Side-chain replacements in a minibinder against a ribosomal-protein-alanine acetyltransferase

The starting design is a 68-residue minibinder that rests two helices against a helix of its target, a ribosomal-protein-alanine acetyltransferase from Hyphomicrobiales, and lays its C-terminal segment along the target's N-terminal strand. Every structure and binding outcome described here is computed rather than measured.

Target sequence: MTFEIKNQVPEPETYLQLRKDCGLGGYELKAAELGLKNSLHAVMVFDGDDPIGMGRLVGDGGLFVQVTDIAVLPAYQGKGLGRMIMESLMSWSEVELPRSAYMSLIADVPANKLYEKFGFHETAPRSVGMARRVGTYP

Starting binder sequence: MELLRKARRPGADPDALAEEFAALSAEEASEFMDALRNGDEEQTRMFYKILAYALKNGGRVVMPASDR

The predicted pose of the binder on its target:
Amino acid sequence: MTFEIKNQVPEPETYLQLRKDCGLGGYELKAAELGLKNSLHAVMVFDGDDPIGMGRLVGDGGLFVQVTDIAVLPAYQGKGLGRMIMESLMSWSEVELPRSAYMSLIADVPANKLYEKFGFHETAPRSVGMARRVGTYP
Amino acid sequence: MELLRKARRPGADPDALAEEFAALSAEEASEFMDALRNGDEEQTRMFYKILAYALKNGGRVVMPASDR
């Protein structure tokens, strides 16, 4: 069984379906349409013509870059595809991002073990990650 | 494999080597990825450049299924 990885931004509906099928949180279609247009870089993994995984970089291309949307369909997990997605994103970053660009991510446990292979580390205790959704308040 | 030997030489050109990478079989591409994963920092940077150029402009990497 062989898979293909391409430099490609998913279509909004494909993106939303991949997130849903991977058990990730959803977004409004309008949010996906707007957000995907502003991807710094993206890759997709295919089994034949079927999209089965993705990964995205978002950011300003010089200072702050976030790794996000690393996903592989459950039936295709355990085959090293998440690692290949990360290798493809990191290789793009090596060529296209200036030195000193700051790359960050929020890792779902236990995916943090994958990201550690690429030099990502927890920033605690010096700092912590913090998050909220637009439209929510204390 | 010959591509790995070329990639390790001083002055290797990752753009030229990307064409050789793109022509690899799935098994040969897997061998390259293993070398990338086990290389020192300088090798990893060179192998990343080769991969990035191979994927550029619609290129693709064919990967075997692996439980790694």

In the helical part of the interface, binder residues Tyr48, Leu51 and Ala52 gather around target Ser91, while binder Arg37 and Arg45 form salt bridges with target Glu87 and Glu94, respectively. In the extended part, binder Val61, Met63, Ala65 and Ser66 make backbone hydrogen bonds with target Ile5, Phe3, Met1 and Lys79, in that order. Each variant is built from and compared with the reference, the best design so far, which is initially the starting design. All replacements are in the binder.

A52N is predicted to be neutral. Asn52 keeps the alanine's contacts with target Ser91 and Val95 and also reaches Trp92. Nearby, binder Leu55 gains contact with target Ser88 but loses its backbone hydrogen bond to Asn7, and binder Lys49 leaves target Glu94. Gains and losses may cancel, and the reference is unchanged.

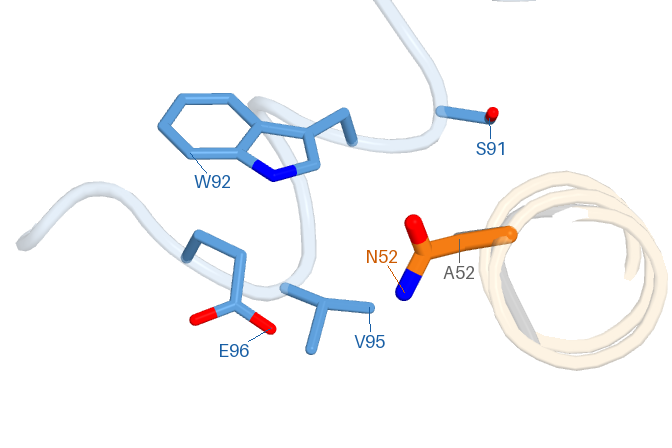
A52N, with the old side chain in gray, the new one in orange and target Ser91, Trp92, Val95 and Glu96 in blue. Here and below, any dashes link polar atoms that lie close in one sampled model; the description keeps to bonds found in a majority of the models.

L51K ranks far worse. Leu51 lies against target Ser91, whereas the lysine variant cannot be placed reliably on the target. A likely reason is the cost of burying a charge between the packed helices.

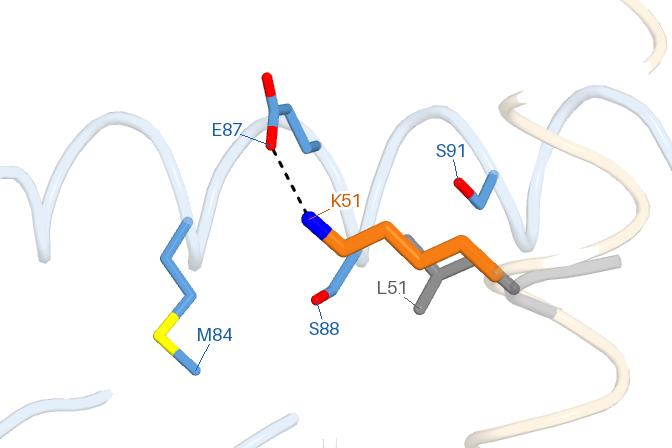
L51K beside target Met84, Glu87, Ser88 and Ser91.

A65E is expected to reduce affinity. Ala65 bonds to the backbone of target Met1 and touches Phe3, but Glu65 finds no lasting partner, and the bond from binder Ser66 to target Lys79 also disappears. A new hydrogen bond between binder Tyr48 and target Ser91 apparently fails to offset the loosened tail.

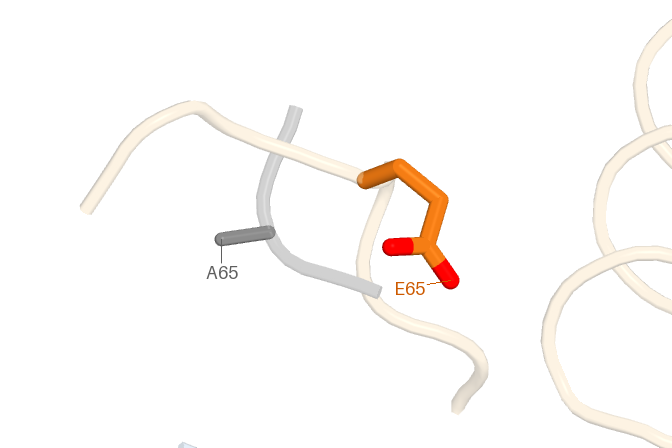
A65E, with the old binder superimposed on the new pose.

The predicted effect of A52Q is negative. Like asparagine, glutamine adds target Trp92 to the contacts with Ser91 and Val95, and the Leu55 hydrogen bond to target Asn7 is again lost. This time binder Val61 also loses its packing against target Ile5, suggesting that the longer amide disturbs the adjoining segment.

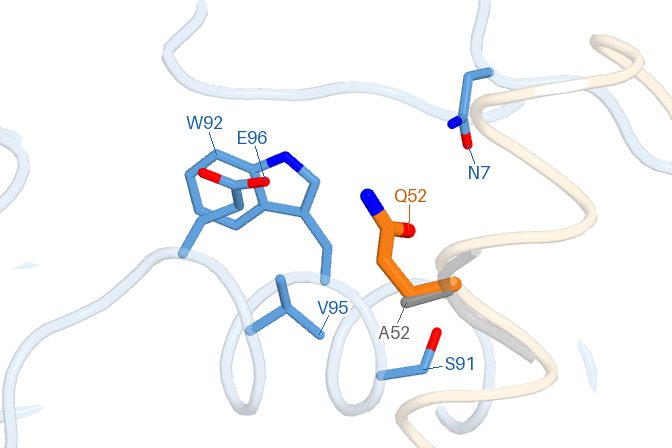
A52Q among target Asn7, Ser91, Trp92 and Val95.

K49F is predicted to be strongly deleterious. Lys49 lies against target Glu94 and Val95, and with phenylalanine no dependable binding mode emerges. Removing a positive charge near the glutamate may contribute, although the reference shows no salt bridge between them.

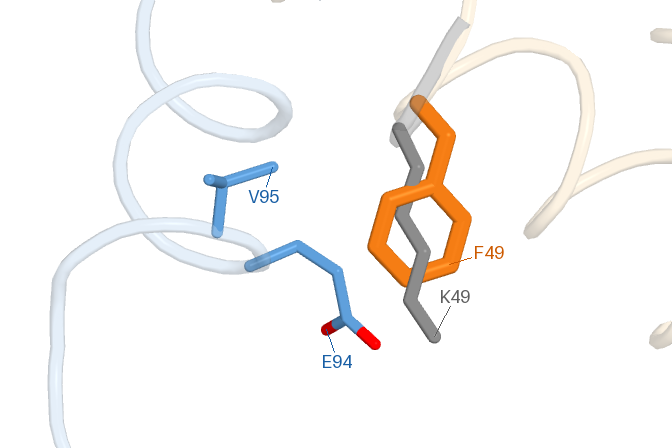
K49F next to target Glu94 and Val95.

M63S is far inferior by the score. Met63 pairs with the backbone of target Phe3 and rests its side chain on Met84, while the serine variant has no well-defined position on the target. Serine could make the same backbone bond, so the missing hydrophobic bulk is the probable cause.

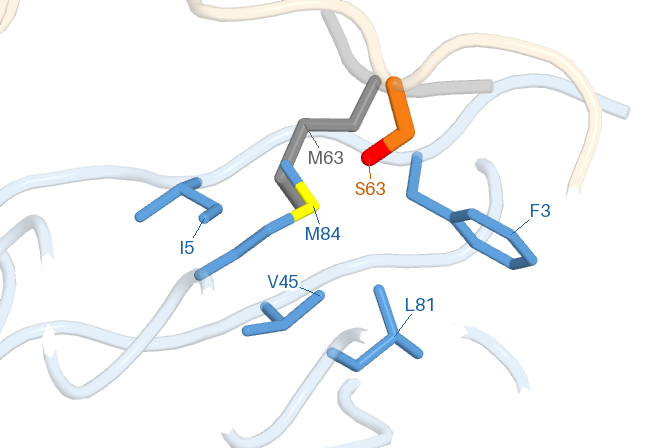
M63S with target Phe3, Ile5, Val45, Leu81 and Met84.

V61I ranks about level with the reference and is not adopted. The backbone hydrogen bond with target Ile5 survives, although neither Ile61 nor binder Leu55 now packs against that residue. Backbone pairing may matter more here than the exact shape of the branched side chain.

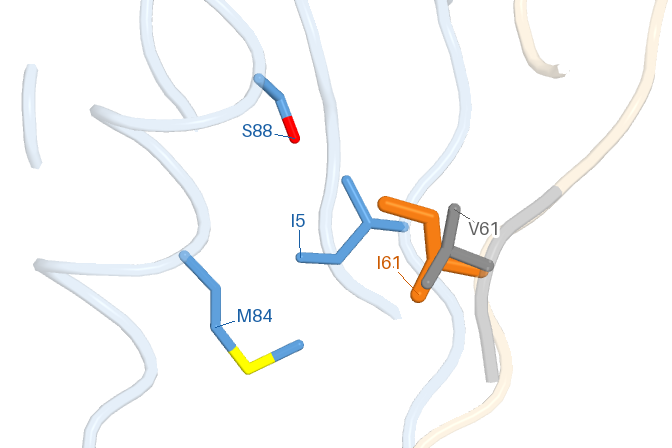
V61I near target Ile5, Met84 and Ser88.

L55E is expected to reduce affinity sharply. Leu55 covers target Ile5 and makes a backbone hydrogen bond to Asn7; with glutamate, the arrangement of the complex becomes uncertain. A carboxylate is presumably a poor partner for this nonpolar patch.

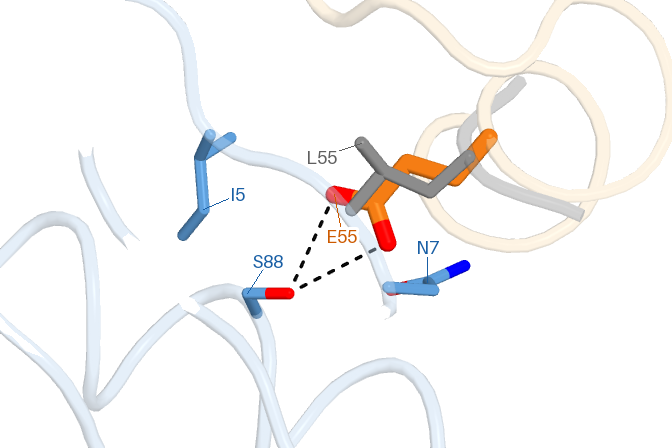
L55E beside target Ile5, Asn7 and Ser88.

E27R+M63F is predicted to be beneficial and becomes the reference. Binder position 27 has no persistent target contact before or after. Phe63 retains the backbone bond with target Phe3 and the contact with Met84, and now also packs against Phe3, Glu4, Ile5 and Leu81, while binder Val62 leaves target Thr2. The ring plausibly fills the space between the target's strand and helix better, but neither replacement is tested alone, so the gain belongs to the pair.

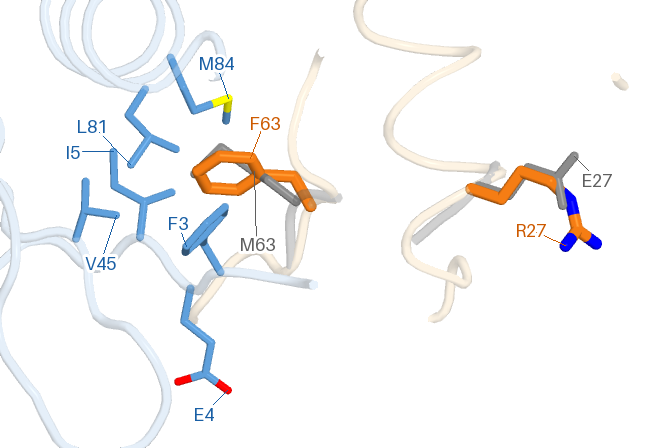
E27R+M63F, with target Phe3, Ile5, Leu81 and Met84.

R45K+F63T ranks far worse. The reference has a salt bridge from Arg45 to target Glu94 and broad hydrophobic packing at Phe63, whereas the variant yields no trustworthy complex. Lysine preserves the charge and threonine recalls the earlier serine, which casts suspicion on position 63 without isolating it.

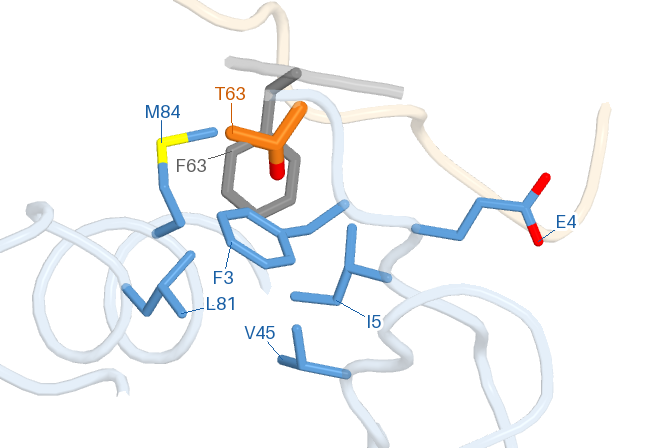
F63T among target Phe3, Ile5, Leu81 and Met84.

For L51V, the predicted effect is strongly negative. In the current reference Leu51 spans target Met84, Glu87 and Ser91, but valine reaches only Ser91, and binder Leu55 loses its hydrogen bond to target Asn7. Taken with L51K, this suggests that the position needs both nonpolar character and the reach of leucine.

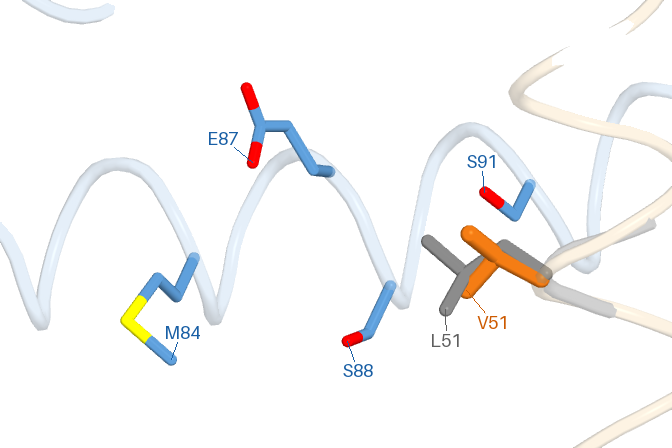
L51V facing target Met84, Glu87, Ser88 and Ser91.

R37Q+Y48H is predicted to be highly deleterious. In the reference, Arg37 pairs with target Glu87, and Tyr48 lies across target Met90, Ser91 and Glu94. With one charge removed and one ring made smaller, the binder is no longer placed with confidence. Either change could be responsible.

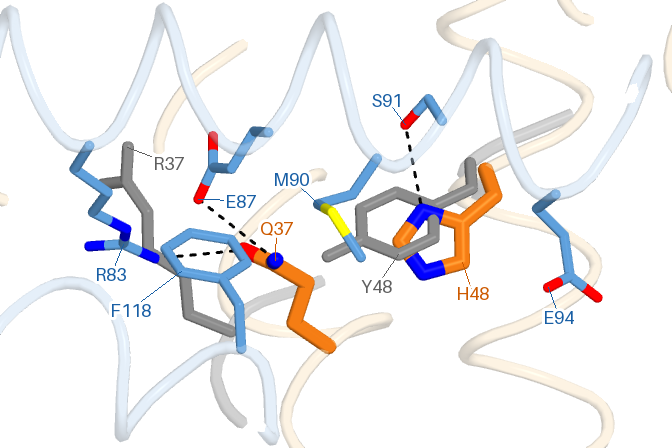
R37Q+Y48H with target Arg83, Glu87, Met90, Ser91 and Glu94.

By the score, R45N+G59E is far inferior, and its binding geometry is unresolved. Asparagine cannot reproduce the salt bridge from Arg45 to target Glu94, and glutamate adds charge at Gly59, a loop residue that only grazes target Ile5 and Lys6. The lost bridge is a plausible cause, but the two effects cannot be separated.

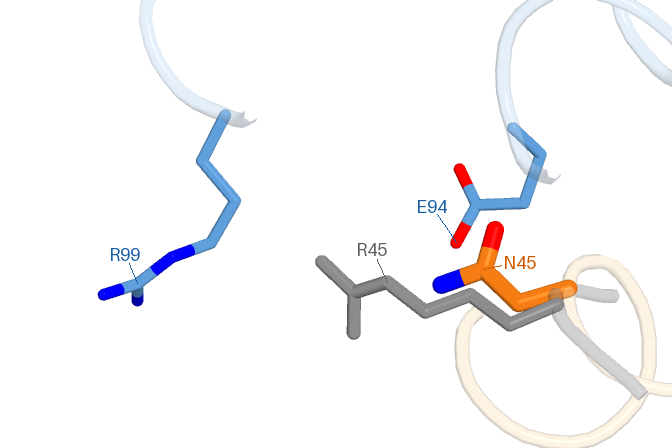
R45N near target Glu94 and Arg99.

R60M ranks worse. Arg60 lies against target Glu4 and Lys6 and forms a salt bridge with Glu4. Met60 has only a backbone hydrogen bond with target Ile5, and binder Ser66 loses its bond to target Lys79. A long, flexible side chain without the charge appears insufficient.

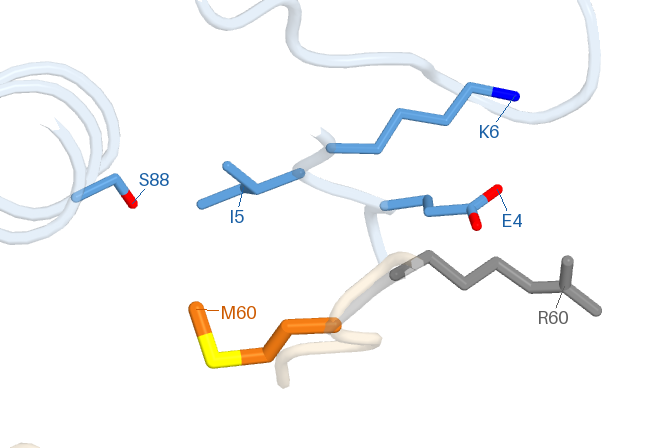
R60M alongside target Glu4, Ile5 and Lys6.

R37Y is expected to reduce affinity greatly. Arg37 packs against target Arg83, despite their like charges, and bridges to Glu87. Tyrosine merely brushes target Glu87, Lys117 and Phe118, and binder Ala65 loses contact with target Phe3. The salt bridge and packing thus seem to outweigh any repulsion between the arginines.

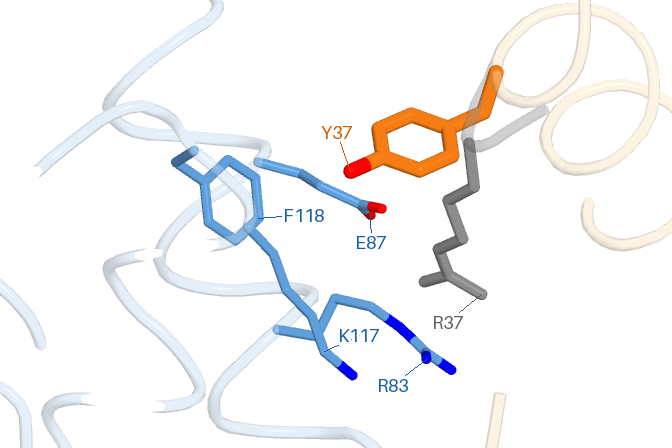
R37Y with target Arg83, Glu87, Lys117 and Phe118.

P64E is superior by the score and is carried forward. Pro64 makes only marginal contact with target Met1, Thr2 and Phe3, and Glu64 is similarly peripheral to Met1 and Thr2, while binder Arg45 loses packing against target Glu94. These contacts do not explain the gain. Removing proline may let the strand adopt a more favorable conformation.

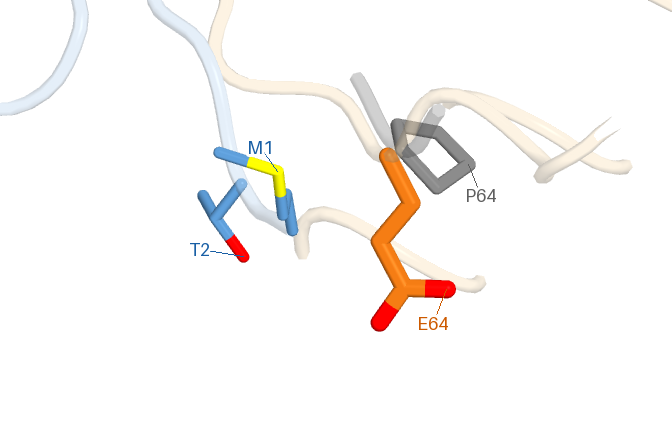
P64E beside target Met1 and Thr2.

R60W has a strongly negative predicted effect. Tryptophan cannot replace the salt bridge from Arg60 to target Glu4, and no convincing placement of the binder results. As with methionine, loss of the charge is a likely factor, perhaps compounded here by a rigid, bulky ring.

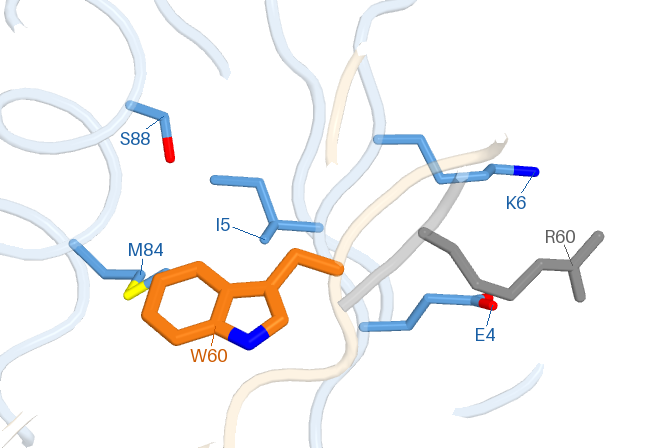
R60W superimposed on the earlier design's pose, with target Glu4, Ile5 and Lys6.

K49F+E64H ranks worse. Lys49 by now only skims target Glu94 and Val95, whereas Phe49 packs against both, and His64 turns a marginal contact into hydrogen bonds with target Thr2 and the Met1 backbone. Binder Arg45 regains packing against target Glu94, but binder Leu51 loses target Met84. The earlier K49F result points toward phenylalanine as a liability, although the share of histidine is unknown. Added contacts alone do not guarantee a better rank.

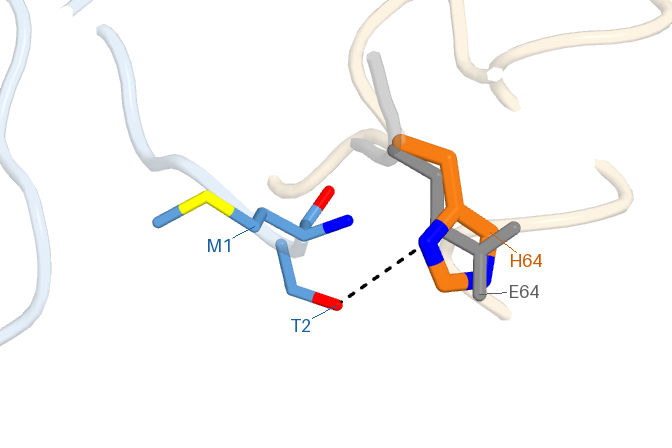
E64H next to target Met1 and Thr2.

G59L is expected to enhance affinity and is retained. Gly59 lightly touches target Lys6 and Asn7, while Leu59 has no consistent target contact. Packing is also lost between binder Arg60 and target Lys6, and between binder Ala65 and target Phe3. The contacts leave the improvement unexplained, though an effect on the binder's own loop is possible.

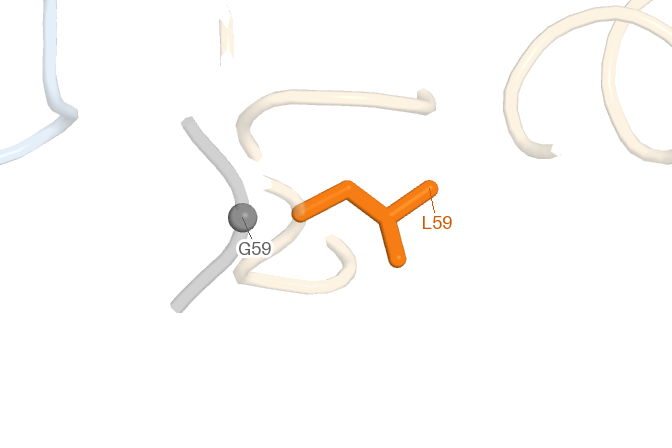
G59L in its binder loop.

The best design overall is E27R+G59L+M63F+P64E, which ranks far better than the starting design and has a confidently predicted interface.

Final binder sequence: MELLRKARRPGADPDALAEEFAALSAREASEFMDALRNGDEEQTRMFYKILAYALKNGLRVVFEASDR

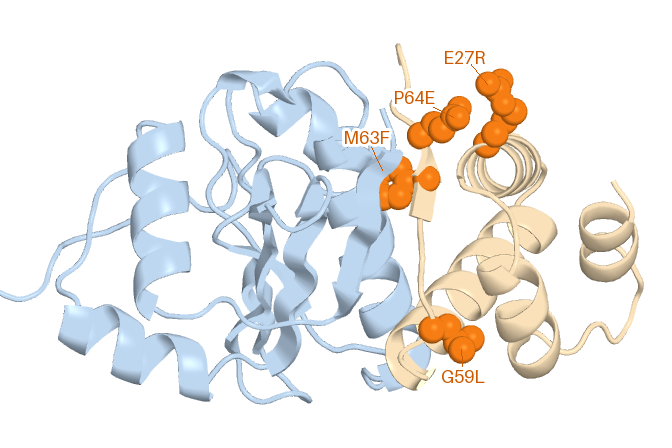
The final complex, with the target in pale blue, the binder in pale orange and the side chains of E27R+G59L+M63F+P64E as orange spheres.

The predictions favor a binder that pairs its backbone with the target's N-terminal residues, through positions 61, 63 and 65, and packs hydrophobic side chains against that strand and the neighboring helix. Binder position 63 calls for a large nonpolar residue facing target Phe3, Ile5, Leu81 and Met84, with phenylalanine, introduced alongside Arg27, present in the best design. Leucine is preferred at 51 and 55, and either valine or isoleucine serves at 61. Around this core, the favored designs keep arginines at 37, 45 and 60 opposite target Glu87, Glu94 and Glu4, and Tyr48 against target Met90 and Ser91, although the evidence for 45 and 48 comes only from paired replacements. Binder Glu64 and Leu59 are also favored, despite little direct contact.

The predictions disfavor small polar residues at binder position 63, lysine or the shorter valine at 51, glutamate at 55 or 65, phenylalanine at 49, and uncharged substitutes for the bridging arginines. Position 52 is best kept compact, since it tolerates asparagine but ranks worse with glutamine.